# Fitting a minibinder to the Rieske domain of choline monooxygenase

How can a small helical protein cover aromatic and aliphatic side chains while also satisfying the polar backbone of nearby strands? This is the problem posed by a site on the Rieske domain of chloroplastic choline monooxygenase from Atriplex hortensis.

Target sequence: WQVAGYSDQVKEANQYFTGTLGNVEYLVCRDGEGKVHAFHNVCTHRASILACGSGKKSCFVCPYHGWVYGMNGSLTKASKATPEQSLNPDELGLVPLKVAVWGPFILI

Starting binder: MPFSKRERRIMRRHMNLILSLVDHKKYIKDLDLMYKKIEENLDIIVKILRKNGYSEKEIQELKDDVYFFADNA

Backbone model:
């Protein structure tokens, strides 16, 4: 476990931040129900970086083909998905990381 | 209640030291010393939290999380 960031960076629903720990690019966000999630910061379509910096969003949109991910990591829109991808949409959500929130700290 | 850049650096350093102690618990022969070092590092973090308006309840919740992690390592 290591400190990845601080809880004030995701104080409100739909806030997010990104970072790197070693060779791991990560994304941390708070969903609309108040739960904090962490993911590999990689679009599951073309393996591009999904988000940059920090801010507030209701969803993440991949810049390549416009795949849309909910703040809980679920794939909610998959433009130009193959038939095979359309059969297994649950496998195409963001790849989760373990995350803990301890007071001001967010640990990955 | 944003922490200053210096406060964030100090908090990160001391929390990462605590996490490292717990991650290496199986190699530590003197567990009383391990818990003393955890307390020392945590006291530094807690001083920063109090300065930045954290309640004693919030501080105790952090302490409870740290010691639960250490006890179950």
């Amino acid at each position: 476990w290591q400190v990845a960031g601080y809880s004030d960076q995701v104080k409100e629903a739909n806030q997010y931040f990104t970072g790197t720990l070693g060779n791991v690019e990560y994304l941390v966000c708070r969903d609309g129900e108040g739960k904090v999630h962490a993911f590999h910061n990689v679009c599951t379509h073309r393996a591009s970086i999904l988000a940059c910096g920090s801010g507030k969003k209701s969803c993440f949109v991949c810049p390549y083909h416009g795949w849309v991910y909910g703040m809980n990591g679920s794939l909610t829109k998959a433009s130009k998905a193959t038939p095979e991808q359309s059969l297994n949409p649950d496998e195409l959500g963001l790849v989760p990381l373990k995350v803990a929130v301890w007071g001001p700290f967010i640990l990955i | 209640m944003p922490f200053s850049k210096r406060e964030r650096r100090i908090m990160r350093r001391h929390m990462n030291l605590i996490l490292s102690l717990v991650d290496h618990k199986k190699y530590i022969k003197d567990l009383d010393l391990m818990y003393k070092k955890i307390e020392e590092n945590l006291d530094i973090i807690v001083k920063i939290l109090r300065k930045n308006g954290y309640s004693e309840k919030e501080i105790q919740e952090l302490k409870d999380d740290v010691y639960f992690f250490a006890d179950n390592a």

The target presents Val3, Tyr6, Trp102 and Phe105 on strands, Trp1 and Pro104 in loops, and the acidic Asp8 on a helix. All structures and binding changes described here come from computer prediction, not from experiment. Each trial edits the binder that is the current lead, initially the starting design.

## Trial 1

Problem: What follows from changing the loop residue Tyr54 to Gln?

Solution: The design ranks about the same, and the edit is dropped. Tyrosine rests against the target's Pro104, whereas glutamine finds no steady partner. The ring may be dispensable, though new contacts from the binder's Met1 could mask its loss.

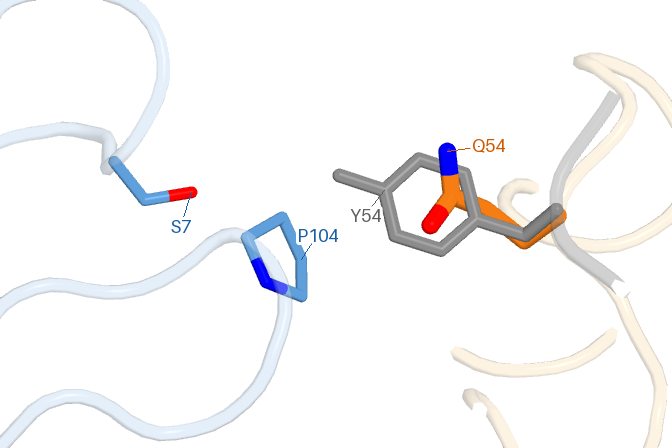
Tyr54 to Gln near target Ser7 and Pro104, with the old side chain gray, the new one orange and target residues blue. Each close-up shows one of several predicted models, with close polar atoms joined by dashes; the description keeps to bonds found in a majority of the models.

## Trial 2

Problem: How does Asn16 to Tyr, in helix 1, fare?

Solution: Predicted affinity is essentially unchanged, so Asn16 stays. Asparagine touches the target's Val3 and hydrogen-bonds to its backbone, while tyrosine makes no lasting contact. The binder's Arg12 and Leu19 also lose contacts, leaving the even result unexplained.

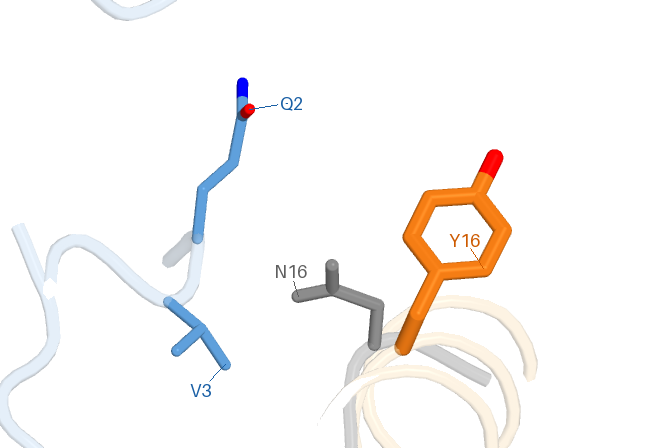
Asn16 to Tyr beside target Gln2 and Val3.

## Trial 3

Problem: In helix 3, what is the effect of Asp65 to Ile?

Solution: The design ranks slightly better and becomes the current lead. Both side chains lie against the target's Trp102. An uncharged neighbor plausibly suits that indole ring better than a carboxylate, which is costly to shield from water.

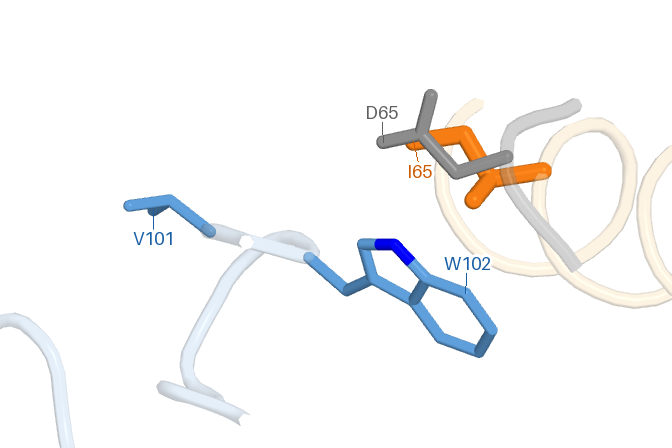
Asp65 to Ile beside target Val101 and Trp102.

## Trial 4

Problem: Does His24 to Asn, in helix 1, alter the prediction?

Solution: The edit is computed to be about neutral and is not kept. Neither residue steadily touches the target. Elsewhere, the binder's Asp23 gains a hydrogen bond to the backbone of target Trp1, while binder Met11 loses touch with target Pro104.

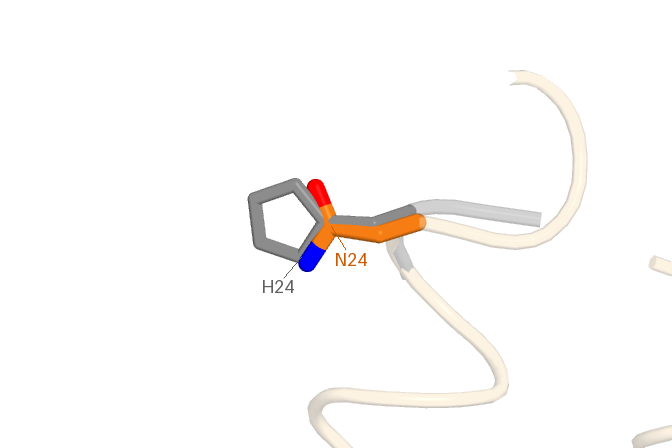
His24 to Asn, with no target residue close enough to draw.

## Trial 5

Problem: What does Arg12 to Ala, in helix 1, do?

Solution: It gives a better predicted binder, which becomes the current lead. Arginine hydrogen-bonds to the backbone of the target's Val3. Alanine gives up that bond but still touches Val3, and a backbone hydrogen bond links it to target Tyr6. The small methyl group may let the helix settle more comfortably against the strand.

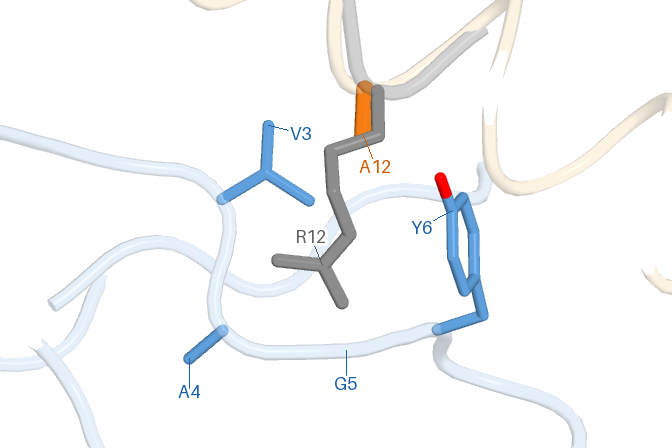
Arg12 to Ala along target Val3 through Tyr6.

## Trial 6

Problem: What comes of combining Arg8 to Gln in helix 1, Asn41 to Asp and Leu49 to Met in helix 2, and Glu58 to Gln in helix 3?

Solution: Predicted affinity is higher, and all four edits are carried forward. Gln8 retains the contact and backbone hydrogen bond with the target's Tyr6 but loses the salt bridge to target Asp8. Flexible Met49 lies against target Pro104, which leucine only grazes. Binder positions 41 and 58 have no steady target contact, while the binder's Met1 and Pro2 gain contacts around target Asp8 and Gln9. Better coverage may explain the gain, but no single edit can take the credit.

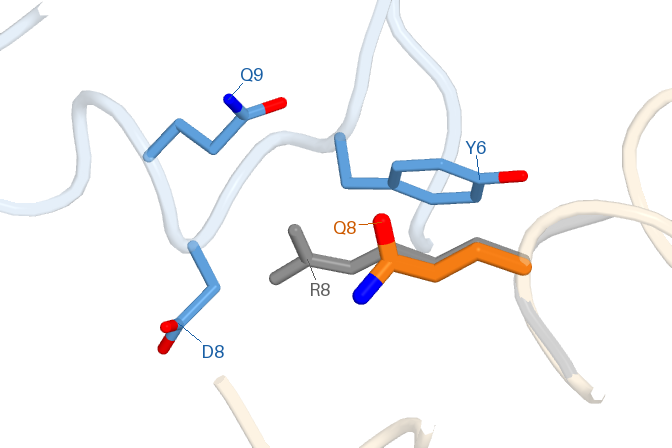
Arg8 to Gln near target Tyr6, Asp8 and Gln9.

## Trial 7

Problem: How do Gln8 to Lys, Ala12 to Arg and Val22 to Pro in helix 1 fare alongside Ile65 to Gln in helix 3?

Solution: The set is predicted to destabilize the complex and is discarded. Lys8 still meets target Tyr6, Gln65 still meets target Trp102, and Arg12 hydrogen-bonds to target Val3 and Tyr6. However, the binder's Met1 loses contacts. Pro22, though away from the interface, may disturb its helix, and Arg12 reverses an earlier gain; neither cause is isolated here.

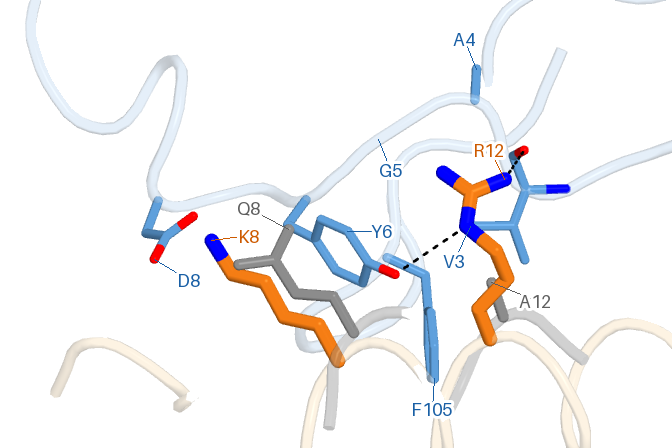
Ala12 to Arg and Gln8 to Lys near target Val3, Tyr6, Asp8 and Phe105.

## Trial 8

Problem: What does Ile65 to Gln do alone?

Solution: The ranking hardly moves, and Ile65 stays. Glutamine also lies against the target's Trp102, suggesting that the slight gain in trial 3 owes more to removing charge than to isoleucine itself. The loss in trial 7 probably involves the other edits.

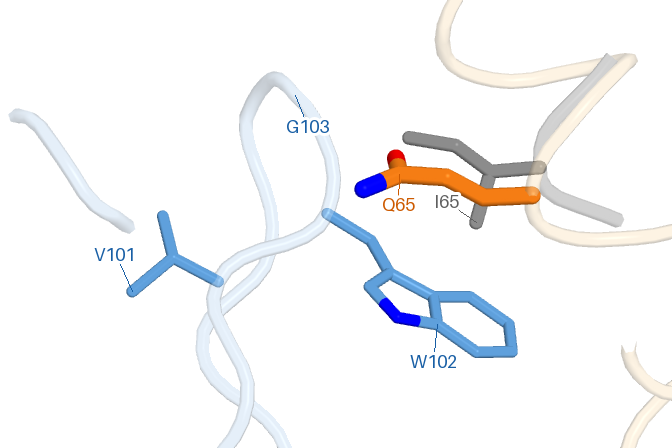
Ile65 to Gln beside target Val101, Trp102 and Gly103.

## Trial 9

Problem: What results from Met15 to Leu and Asn16 to Ser in helix 1, Tyr54 to Trp in a loop, and Val66 to Tyr in helix 3?

Solution: The design ranks far worse and is set aside. It cannot be placed reliably on the target, so its contacts are unknown. In the current lead, Met15 spans target Val3, Trp102 and Phe105, and Val66 adjoins that same tryptophan. Branching or added bulk could spoil this fit, but the blame cannot be assigned.

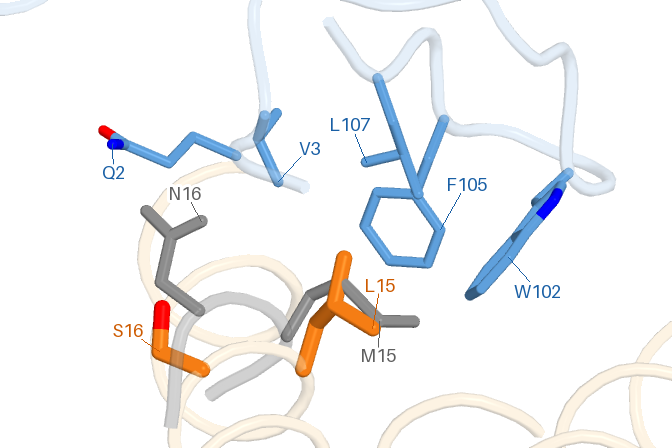
Met15 to Leu and Asn16 to Ser near target Val3, Trp102 and Phe105.

## Trial 10

Problem: How does the complex respond to Phe69 to His, in helix 3?

Solution: Predicted affinity is similar, and Phe69 remains. Phenylalanine touches the target's Trp1 and Trp102, while histidine keeps only Trp102. A new hydrogen bond from binder Asp23 to the backbone of target Trp1 may compensate.

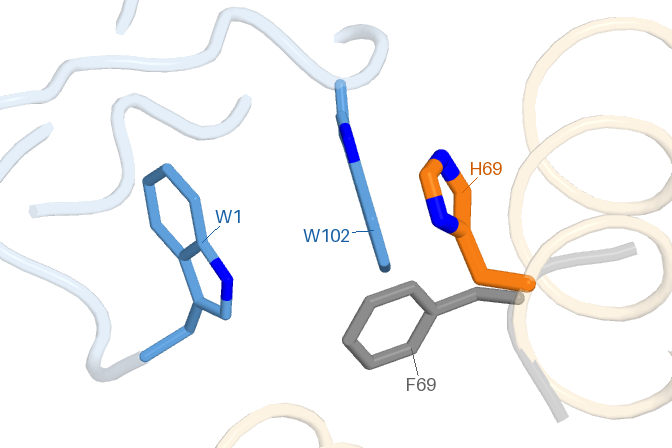
Phe69 to His beside target Trp1 and Trp102.

## Trial 11

Problem: What is the effect of Tyr54 to Val, in the loop?

Solution: This is an equally good predicted binder, more or less, and the current lead stands. Like glutamine earlier, valine loses the contact with target Pro104, again suggesting that the tyrosine ring contributes little.

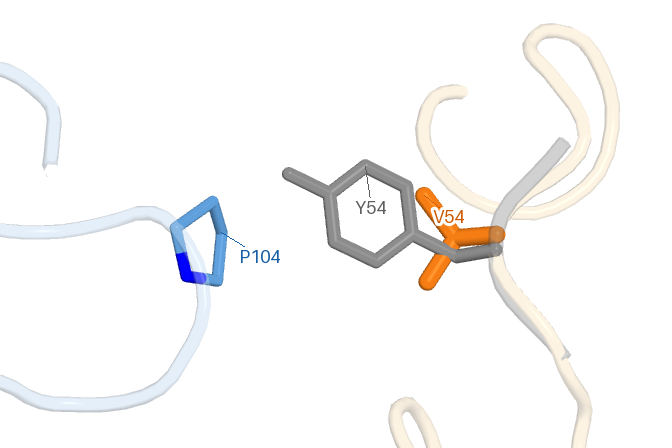
Tyr54 to Val near target Pro104.

## Trial 12

Problem: Where does Asn16 to Leu, in helix 1, leave the design?

Solution: Predicted affinity is lower, so the edit is rejected. Leucine touches the target's Gln2 and Val3, but its side chain cannot hydrogen-bond to the Val3 backbone. Tyrosine loses that bond without penalty in trial 2, albeit in an earlier design. Perhaps the cost comes from leucine covering a polar backbone group without satisfying it, whereas tyrosine stays clear.

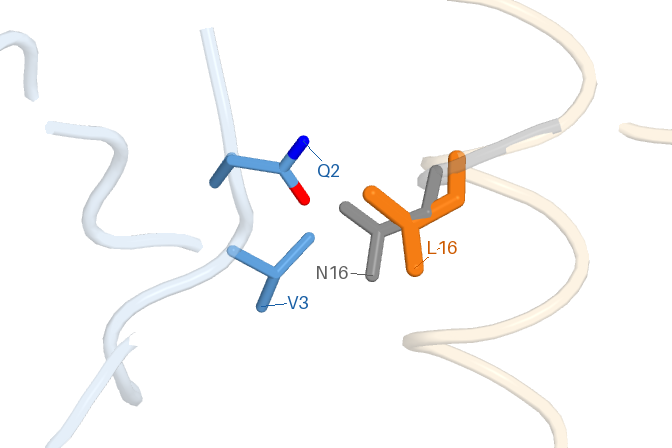
Asn16 to Leu beside target Gln2 and Val3.

## Trial 13

Problem: What happens with Gln8 to Tyr, in helix 1?

Solution: The edit is computed to be strongly unfavorable, and Gln8 stays. Tyrosine preserves the interactions with target Tyr6 and adds a hydrogen bond to target Asp8. Yet the binder's Met1 loses its hold on target Tyr6, Asp8 and Gln9, so the bulky ring may displace the binder's N-terminus.

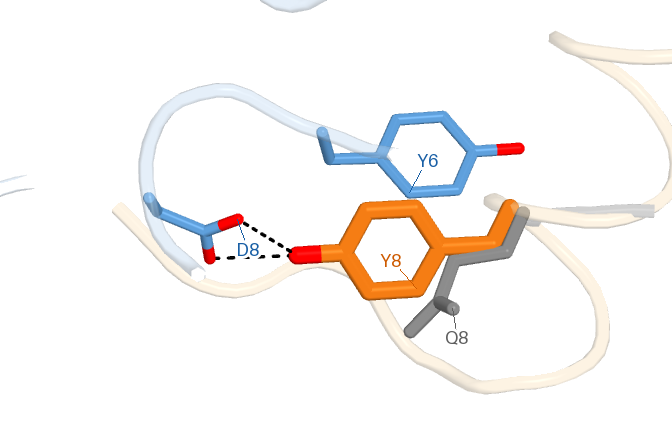
Gln8 to Tyr beside target Tyr6 and Asp8.

## Trial 14

Problem: How do Gln8 to Val in helix 1, Ile45 to Tyr in helix 2, and Ile65 to Leu and Phe69 to Val in helix 3 fare together?

Solution: They make a far poorer predicted binder and are not kept. No dependable binding arrangement emerges. Tyrosine might crowd the target's Phe105, where Ile45 fits, and Val69 might leave the target's tryptophans less covered, but both ideas are conjecture.

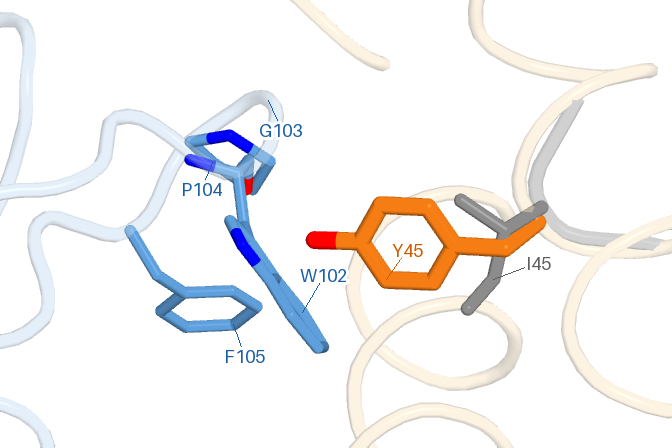
Ile45 to Tyr near target Trp102 through Phe105, with the old binder laid onto the new pose.

## What this target wants

The best design comes from trial 6 and ranks far better than the start, with a confidently predicted interface. It carries Gln8, Ala12, Asp41, Met49, Gln58 and Ile65.

Final binder: MPFSKREQRIMARHMNLILSLVDHKKYIKDLDLMYKKIEEDLDIIVKIMRKNGYSEKQIQELKDIVYFFADNA

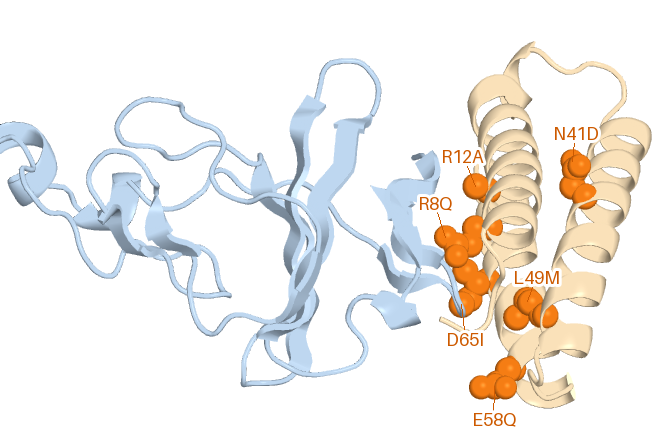
The final complex, with the target pale blue, the binder pale orange and side chains that differ from the start as orange spheres.

The predictions favor a nonpolar binder face. Met15 and Leu19 cover the target's Trp102 and its neighbors, joined by Leu62, Ile65, Val66 and Phe69, while Met11, Ile45 and Met49 cover the patch at target Pro104 and Phe105. Along the target's Val3 and Tyr6, the favored binder residues are a small alanine at 12, a hydrogen-bonding asparagine at 16 and, as part of a combined edit, glutamine at 8.

Binder position 65 seems slightly better uncharged, while 24, 54 and 69 tolerate the single edits tried. The predictions argue against tyrosine at 8 and leucine at 16. Less certainly, since these edits come only in groups, they discourage proline within helix 1 and large aromatic rings at 45 or 66.